# A minibinder against a Purpureocillium cupin

A glycine, with no side chain to cover its backbone, sits in a strand at the site examined here. The target was a cupin domain-containing protein from Purpureocillium, possibly a single domain of it, and the binder was a 65-residue helical minibinder. All structures and binding changes came from computational prediction, and none was measured.

Target sequence: MKLGLLVPCVWATATLGSAQHEHLRLNAVVSRADGAAAFECWEMATPFQQYPTTGQAISGLAQVSNVSYVVLPARSNEGIHKPPHPMFFALLSGQAHITLPRGKDELWVTGGVDGLIVANDVTGEGHITEYPMDKPSVALQIPFSDGKPPAHRVLHAGPCSREDMDANTSIDQDASHRKHELRAQG

Starting binder: NANERYDRSVARMTPGQKAKKRAQLRDQIATARRLLREAGGDRKLRRMARKYLRMYKRRLRKVSQ

The two are predicted to dock like this:
């Protein structure tokens, strides 16, 4: 019997970095079939990509158009209202307190890392927004160009938890620092 | 206060901006009235809807002067 040698060439593309990586999680305001607005915690379908010197990003998060820069007066109340179309609302500074005509859920949005939400309650009753700080709040309104939010799944009903939101800024700091230290020693 | 800030903003509106604001406020009034009709025994919803209805009516009056 002749000897056969099979060495499988494992050109298997290594899934790099933190590819078991996390998805972006956002608070969304939605319309229910009965017309009441509600909160949901969404998980975006496109995952974070890791970049060795940049961190992590989601390329192509959404197609958008007609971005508005808005300044909301100190201690103002917009009342019950609906977004004119589905959009990101990105609070750059200040604070928004969002409540619903029905139910107990509420959402505090503070400018900065947790300032990005989806407003998708384009039908029904809408929601209530107050800006309670003594200084103006500043936001971007970022409509989705096709009138639909980006691909997502509903992680759960109600607002995202602190744990949900904290996951958004998790990156692999140790792997990056280990590479840098090895190179510096060598 | 919020009423004073609103009144100052109305003083600076163009006729077109005032017309748009009136249309928005009429829609908000209709929504608040619908919530009152549908509230039944929900006291919190009724109180909230009445609060906002008063606010919208005042704002509509000011922008219509």
């Amino acid at each position: 019997m002749k000897l056969g040698l099979l060495v499988p060439c494992v050109w298997a593309t290594a899934t790099l970095g933190s590819a078991q990586h996390e998805h972006l999680r956002l608070n969304a305001v939605v319309s229910r079939a009965d017309g009441a607005a509600a909160f949901e915690c969404w998980e975006m379908a496109t995952p974070f990509q890791q970049y060795p010197t940049t961190g992590q990003a989601i390329s192509g998060l959404a197609q958008v158009s007609n971005v508005s820069y808005v300044v909301l007066p100190a201690r103002s109340n917009e009342g019950i209202h609906k977004p004119p179309h589905p959009m990101f609302f990105a609070l750059l500074s200040g604070q928004a307190h969002i409540t619903l005509p029905r139910g107990k859920d509420e959402l505090w949005v503070t400018g900065g890392v947790d300032g990005l939400i989806v407003a998708n309650d384009v039908t029904g009753e809408g929601h209530i927004t107050e800006y309670p700080m003594d200084k103006p709040s500043v936001a971007l309104q970022i409509p989705f160009s096709d009138g639909k939010p980006p691909a997502h799944r509903v992680l759960h009903a109600g607002p995202c938890s602190r744990e949900d939101m904290d996951a958004n800024t998790s990156i692999d700091q140790d792997a990056s620092h280990r590479k840098h230290e090895l190179r510096a020693q060598g | 206060n919020a009423n004073e800030r609103y009144d100052r903003s109305v003083a600076r509106m163009t006729p077109g901006q005032k017309a748009k604001k009136r249309a928005q406020l009429r829609d908000q009034i209709a929504t608040a009235r619908r919530l009152l009709r549908e509230a039944g025994g929900d006291r919190k919803l009724r109180r909230m809807a009445r609060k906002y209805l008063r606010m919208y009516k005042r704002r509509l009056r000011k922008v219509s002067q």

The glycine, G79, lay in the target's R75–H81 stretch, which joined I128, E130 and loop residues including P101, R102 and E125 to form the site. Each candidate was made from the working design, the best so far, and compared with it.

## The strand around N77 and the P101 loop

Binding-wise, the A2M candidate was predicted to be improved. In the binder's first helix, alanine had only grazed target R75, whereas methionine packed against N77, probably helped by its longer reach. A2M entered the working design.

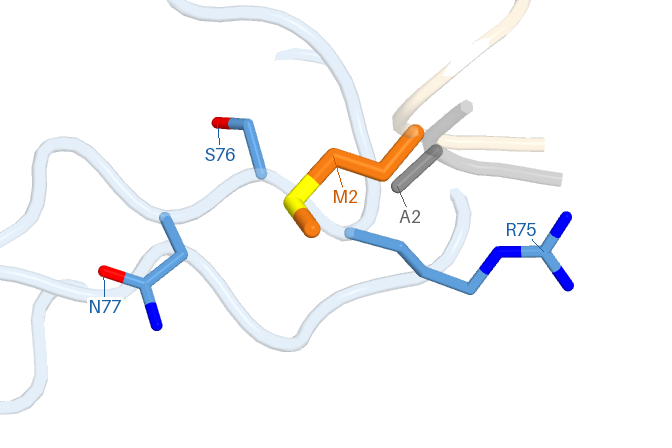
A2M beside target R75, S76 and N77, with the old side chain gray, the new one orange and target residues blue. Dashes in these pictures mark polar contacts in a single prediction; only those that persist from model to model count as bonds in the text.

When introduced into the third helix, Y52I greatly impaired predicted binding. The tyrosine had hydrogen-bonded to target N77 and E130 while packing on N77, G79, I80 and I128. Isoleucine gave no reliable pose, perhaps because a short, branched side chain could not replace a flat ring over the glycine.

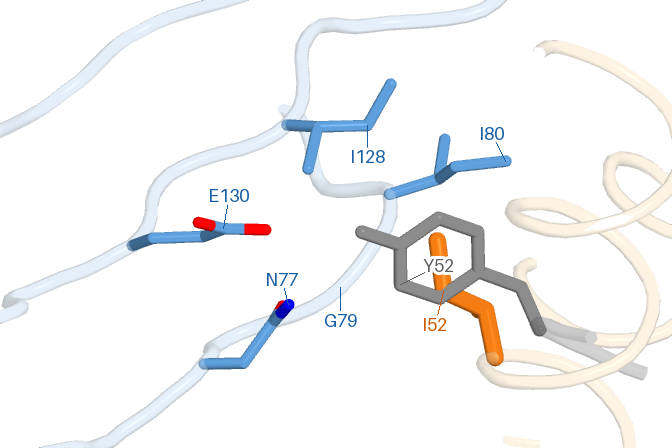
Y52I with target N77, G79, I80, I128 and E130.

With L45V, also in the third helix, the binder was expected to bind worse. Leucine had brushed target P101, while valine packed on R102. Binder M48 gained packing on target I128, but binder E38 lost its salt bridge to R102, which may have outweighed the gains.

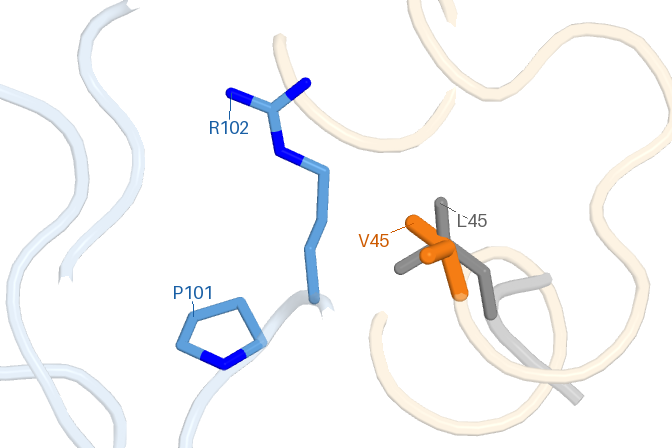
L45V near target P101 and R102.

The Y52L candidate's predicted affinity was far lower than the working design's. No dependable pose emerged. Leucine offered neither the ring that had covered target G79 nor the hydroxyl for N77 and E130, suggesting that hydrophobicity alone was insufficient here.

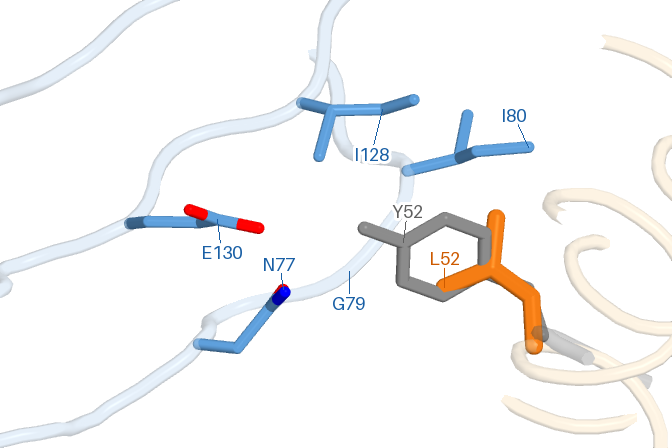
Y52L with target N77, G79, I80, I128 and E130.

The candidate combining L35F and Y52F was impaired in modelled binding, though it held a pose. In the second helix, F35 added target I80 and P101 to leucine's contact with E125. F52 kept the tyrosine's packing but lost its hydrogen bonds. The ring plausibly preserved the pose, while the cost could have come from the missing hydroxyl, the bulkier F35 or both.

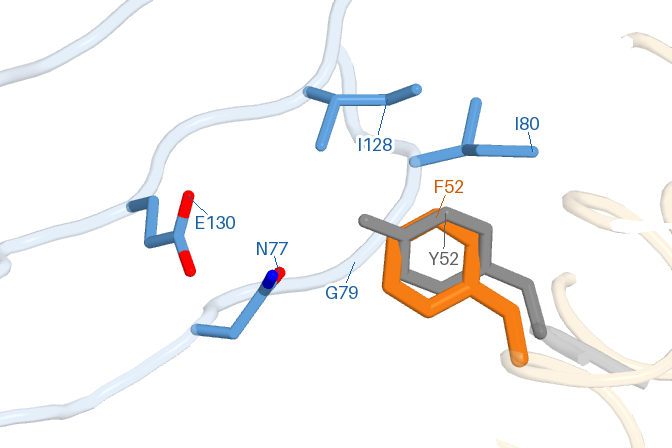
Y52F with target N77, G79, I80, I128 and E130.

Introduced together, E38R and Y52L sharply impaired predicted binding and left the pose uncertain. Binder E38, in the second helix, had paired with target R102 while lying near the like-charged E125, and arginine reversed its charge. Y52L alone had already been as disruptive, so little could be learned about E38R.

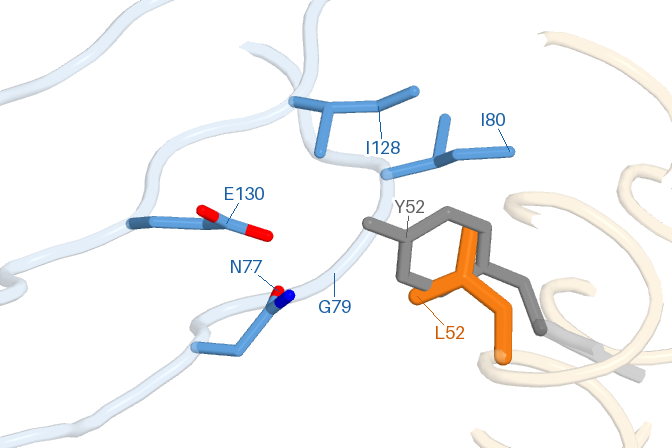
Y52L with target N77, G79, I80, I128 and E130.

## The second helix and the flanks of the site

With T31H, the binder was expected to bind far worse. The threonine, in the second helix, had sat in light contact with target I80 and E125. Histidine produced no credible pose, possibly because its ring needed more room than the position allowed.

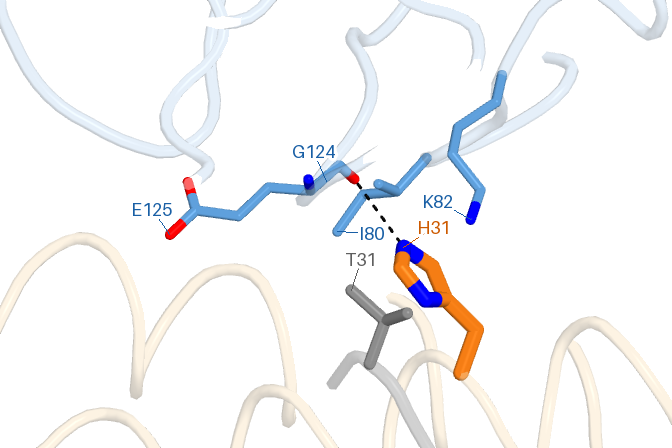
T31H among target I80, K82, G124 and E125.

Predicted affinity was far lower for the candidate carrying Y52R and R59L, which could not be placed reliably. Y52R exchanged the ring over target G79 for a flexible, charged chain. R59L, further along the third helix, removed a side chain that had hydrogen-bonded to the backbone of target N77. Either could have contributed.

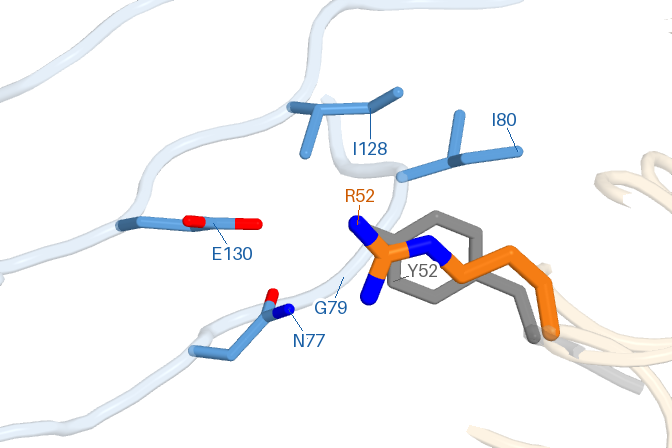
Y52R, with the variant laid onto the earlier design's pose, beside target N77, G79, I80, I128 and E130.

In predicted binding, the R5V and L45F candidate was impaired. In the first helix, valine packed on target P73 but could not keep arginine's hydrogen bond to the A74 backbone. F45 packed on target P101 and R102, while binder E38 lost both its salt bridge to R102 and its proximity to E125. The added packing apparently did not repay the lost polar contacts.

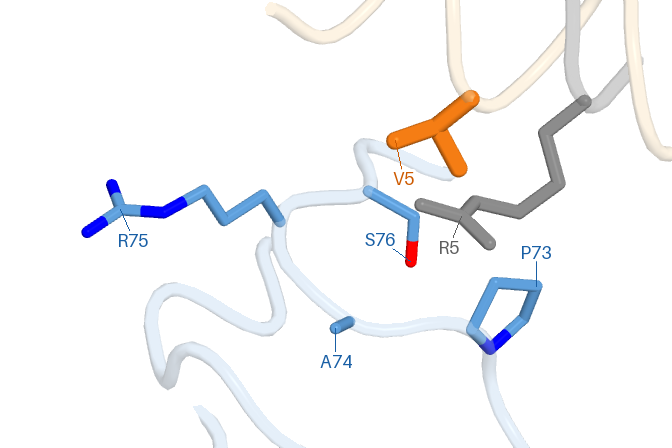
R5V beside target P73, A74, R75 and S76.

Adding E38W and L45Y greatly impaired modelled binding, and no trustworthy pose remained. Tryptophan removed the charge that had paired with target R102, and tyrosine enlarged the side chain next to P101. Two large rings may have crowded this loop.

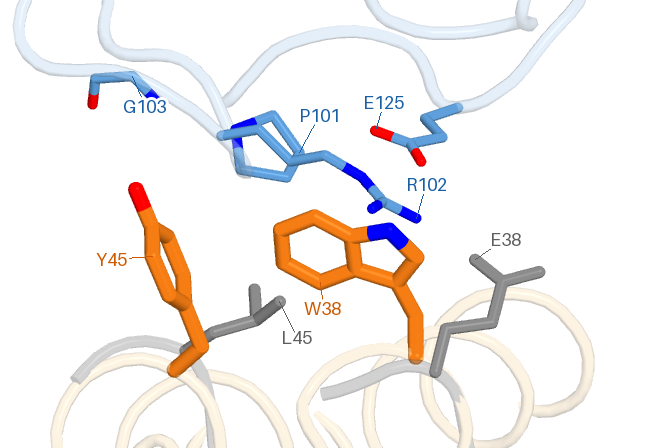
L45Y and E38W, with the variant laid onto the earlier design's pose, near target P101, R102, G103 and E125.

With D27Y and K44R, the binder was predicted to bind much worse, and its placement became uncertain. Binder D27, in the second helix, had formed a salt bridge with target K82, whereas K44, in the third, had only skimmed target K104. Losing the salt bridge seemed the likelier cause, since K44R preserved charge, but neither mutation was tested alone.

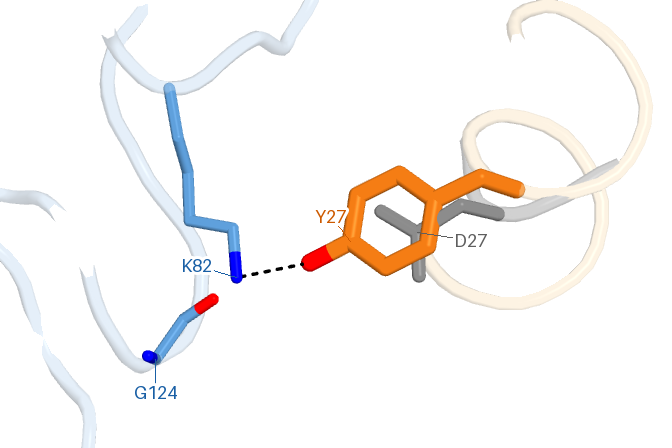
D27Y near target K82 and G124.

The expected affinity of the L35Q and M55I candidate was far lower, with no convincing pose. Glutamine put a polar amide where leucine had packed on target E125. In the third helix, branched isoleucine replaced a flexible methionine that had lightly touched target N77 and G79. Either change might have spoiled the fit.

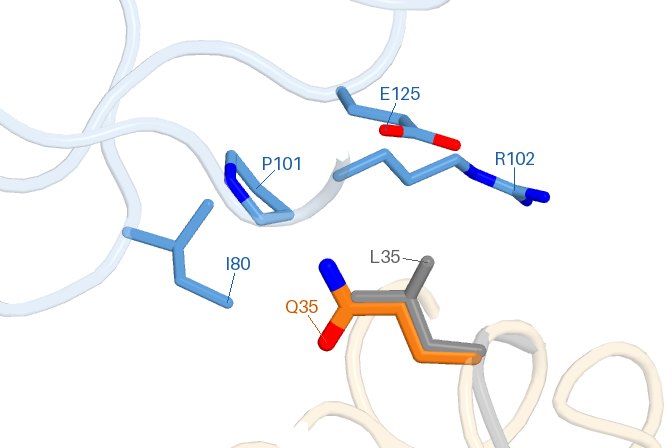
L35Q, with the variant laid onto the earlier design's pose, near target I80, P101, R102 and E125.

## The third helix and the amino terminus

Binding-wise, the K51Y and M55E candidate was predicted to be impaired. Binder position 51 made no persistent target contact before or after. E55 gave up methionine's light contact with target N77 and G79, and binder Y52 stopped packing on N77. The harm may therefore have come indirectly, through the tyrosine.

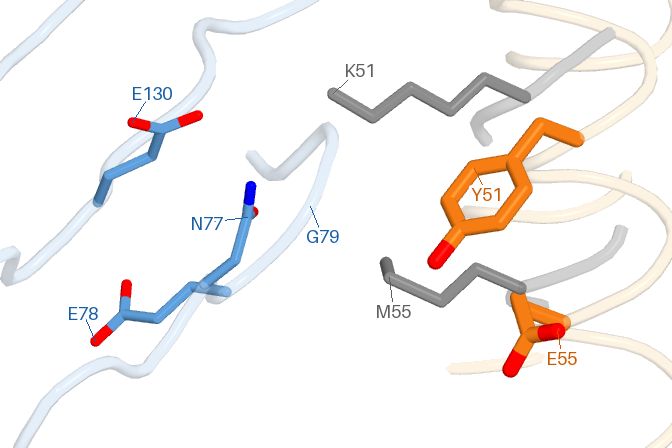
M55E and K51Y with target N77, E78, G79 and E130.

When introduced together, L45Y and Y56L severely impaired predicted binding, leaving no reliable pose. Binder Y56, one turn beyond Y52, had packed on target G79 and hydrogen-bonded to the I80 backbone. Leucine removed both ring and hydroxyl, but the added bulk of Y45 beside target P101 could also have been responsible.

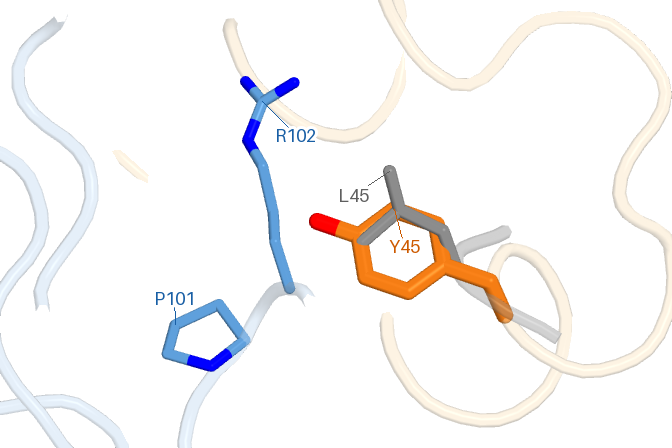
L45Y, with the variant laid onto the earlier design's pose, near target P101 and R102.

With M2Q and M48V, the binder was expected to bind better. Q2 traded methionine's packing on target N77 for glancing contacts with R75, S76 and N77, while V48 kept the packing on P101. Binder L45 now packed on P101 too, and binder K44 hydrogen-bonded to the backbone of target L100 and G103. The smaller valine may have let the helix settle against this loop, although the mutations were not separated. The gain came despite the loss of the E38–R102 salt bridge and binder R5's hydrogen bond to A74. Both mutations joined the working design.

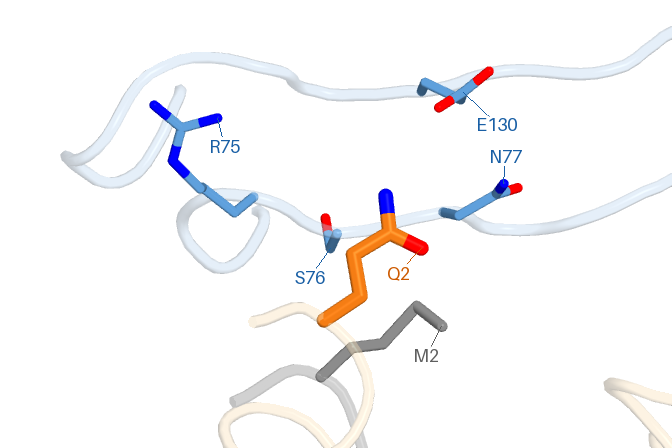
M2Q beside target R75, S76, N77 and E130.

Predicted affinity was far higher for the R5Q and Y56F candidate than for that working design. Binder R5 had packed on target A74 and R75 and formed a salt bridge with D134, but its charge lay close to that of R75. Neutral Q5 packed on P73 and hydrogen-bonded to the A74 backbone. F56 lost the hydrogen bond to target I80 but packed on both G79 and I80.

Elsewhere, binder T31 packed on E125, L35 packed on P101, and E38 regained R102, while binder Q28 lost a hydrogen bond to the E78 backbone and M55 its packing on N77. Relief of charge repulsion and better ring packing were both plausible explanations. Both mutations were kept.

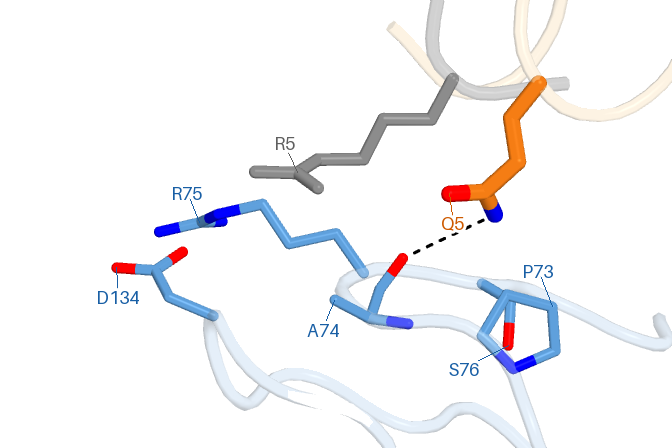
R5Q beside target P73, A74, R75, S76 and D134.

## What the target wants from a binder

The best design carried A2Q, R5Q, M48V and Y56F relative to the start. Its modelled interface was confident, and its predicted binding was far better than the starting binder's.

Final binder: NQNEQYDRSVARMTPGQKAKKRAQLRDQIATARRLLREAGGDRKLRRVARKYLRMFKRRLRKVSQ

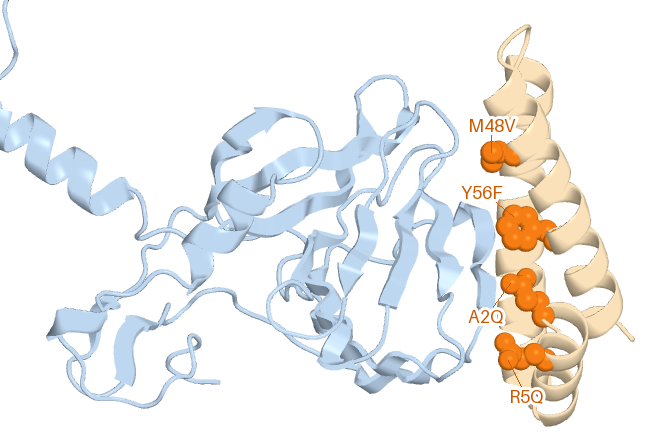
The final complex, with the target pale blue, the binder pale orange and side chains that differ from the start shown as orange spheres.

The predictions favored aromatic rings at binder positions 52 and 56, covering target G79 and I80. Tyrosine suited 52, where it also hydrogen-bonded to N77, while phenylalanine served at 56. Binder Q28 and R59 held the same strand through its backbone, as did neutral glutamines at 2 and 5 around target A74 and R75.

Against target P101, the predictions favored modest aliphatic side chains, namely binder L35, L45 and V48, with a small T31 beside target E125. Binder K44 bonded to the loop's backbone, and E38 paired with target R102, although one improvement came without that pair.

The clearest things to avoid were a non-aromatic residue at binder position 52, histidine at 31 and valine at 45. Rings at 45, a ring or polar residue at 35, replacement of M55 and loss of the acid at 27 also accompanied poorer predictions, but only in combination with other mutations.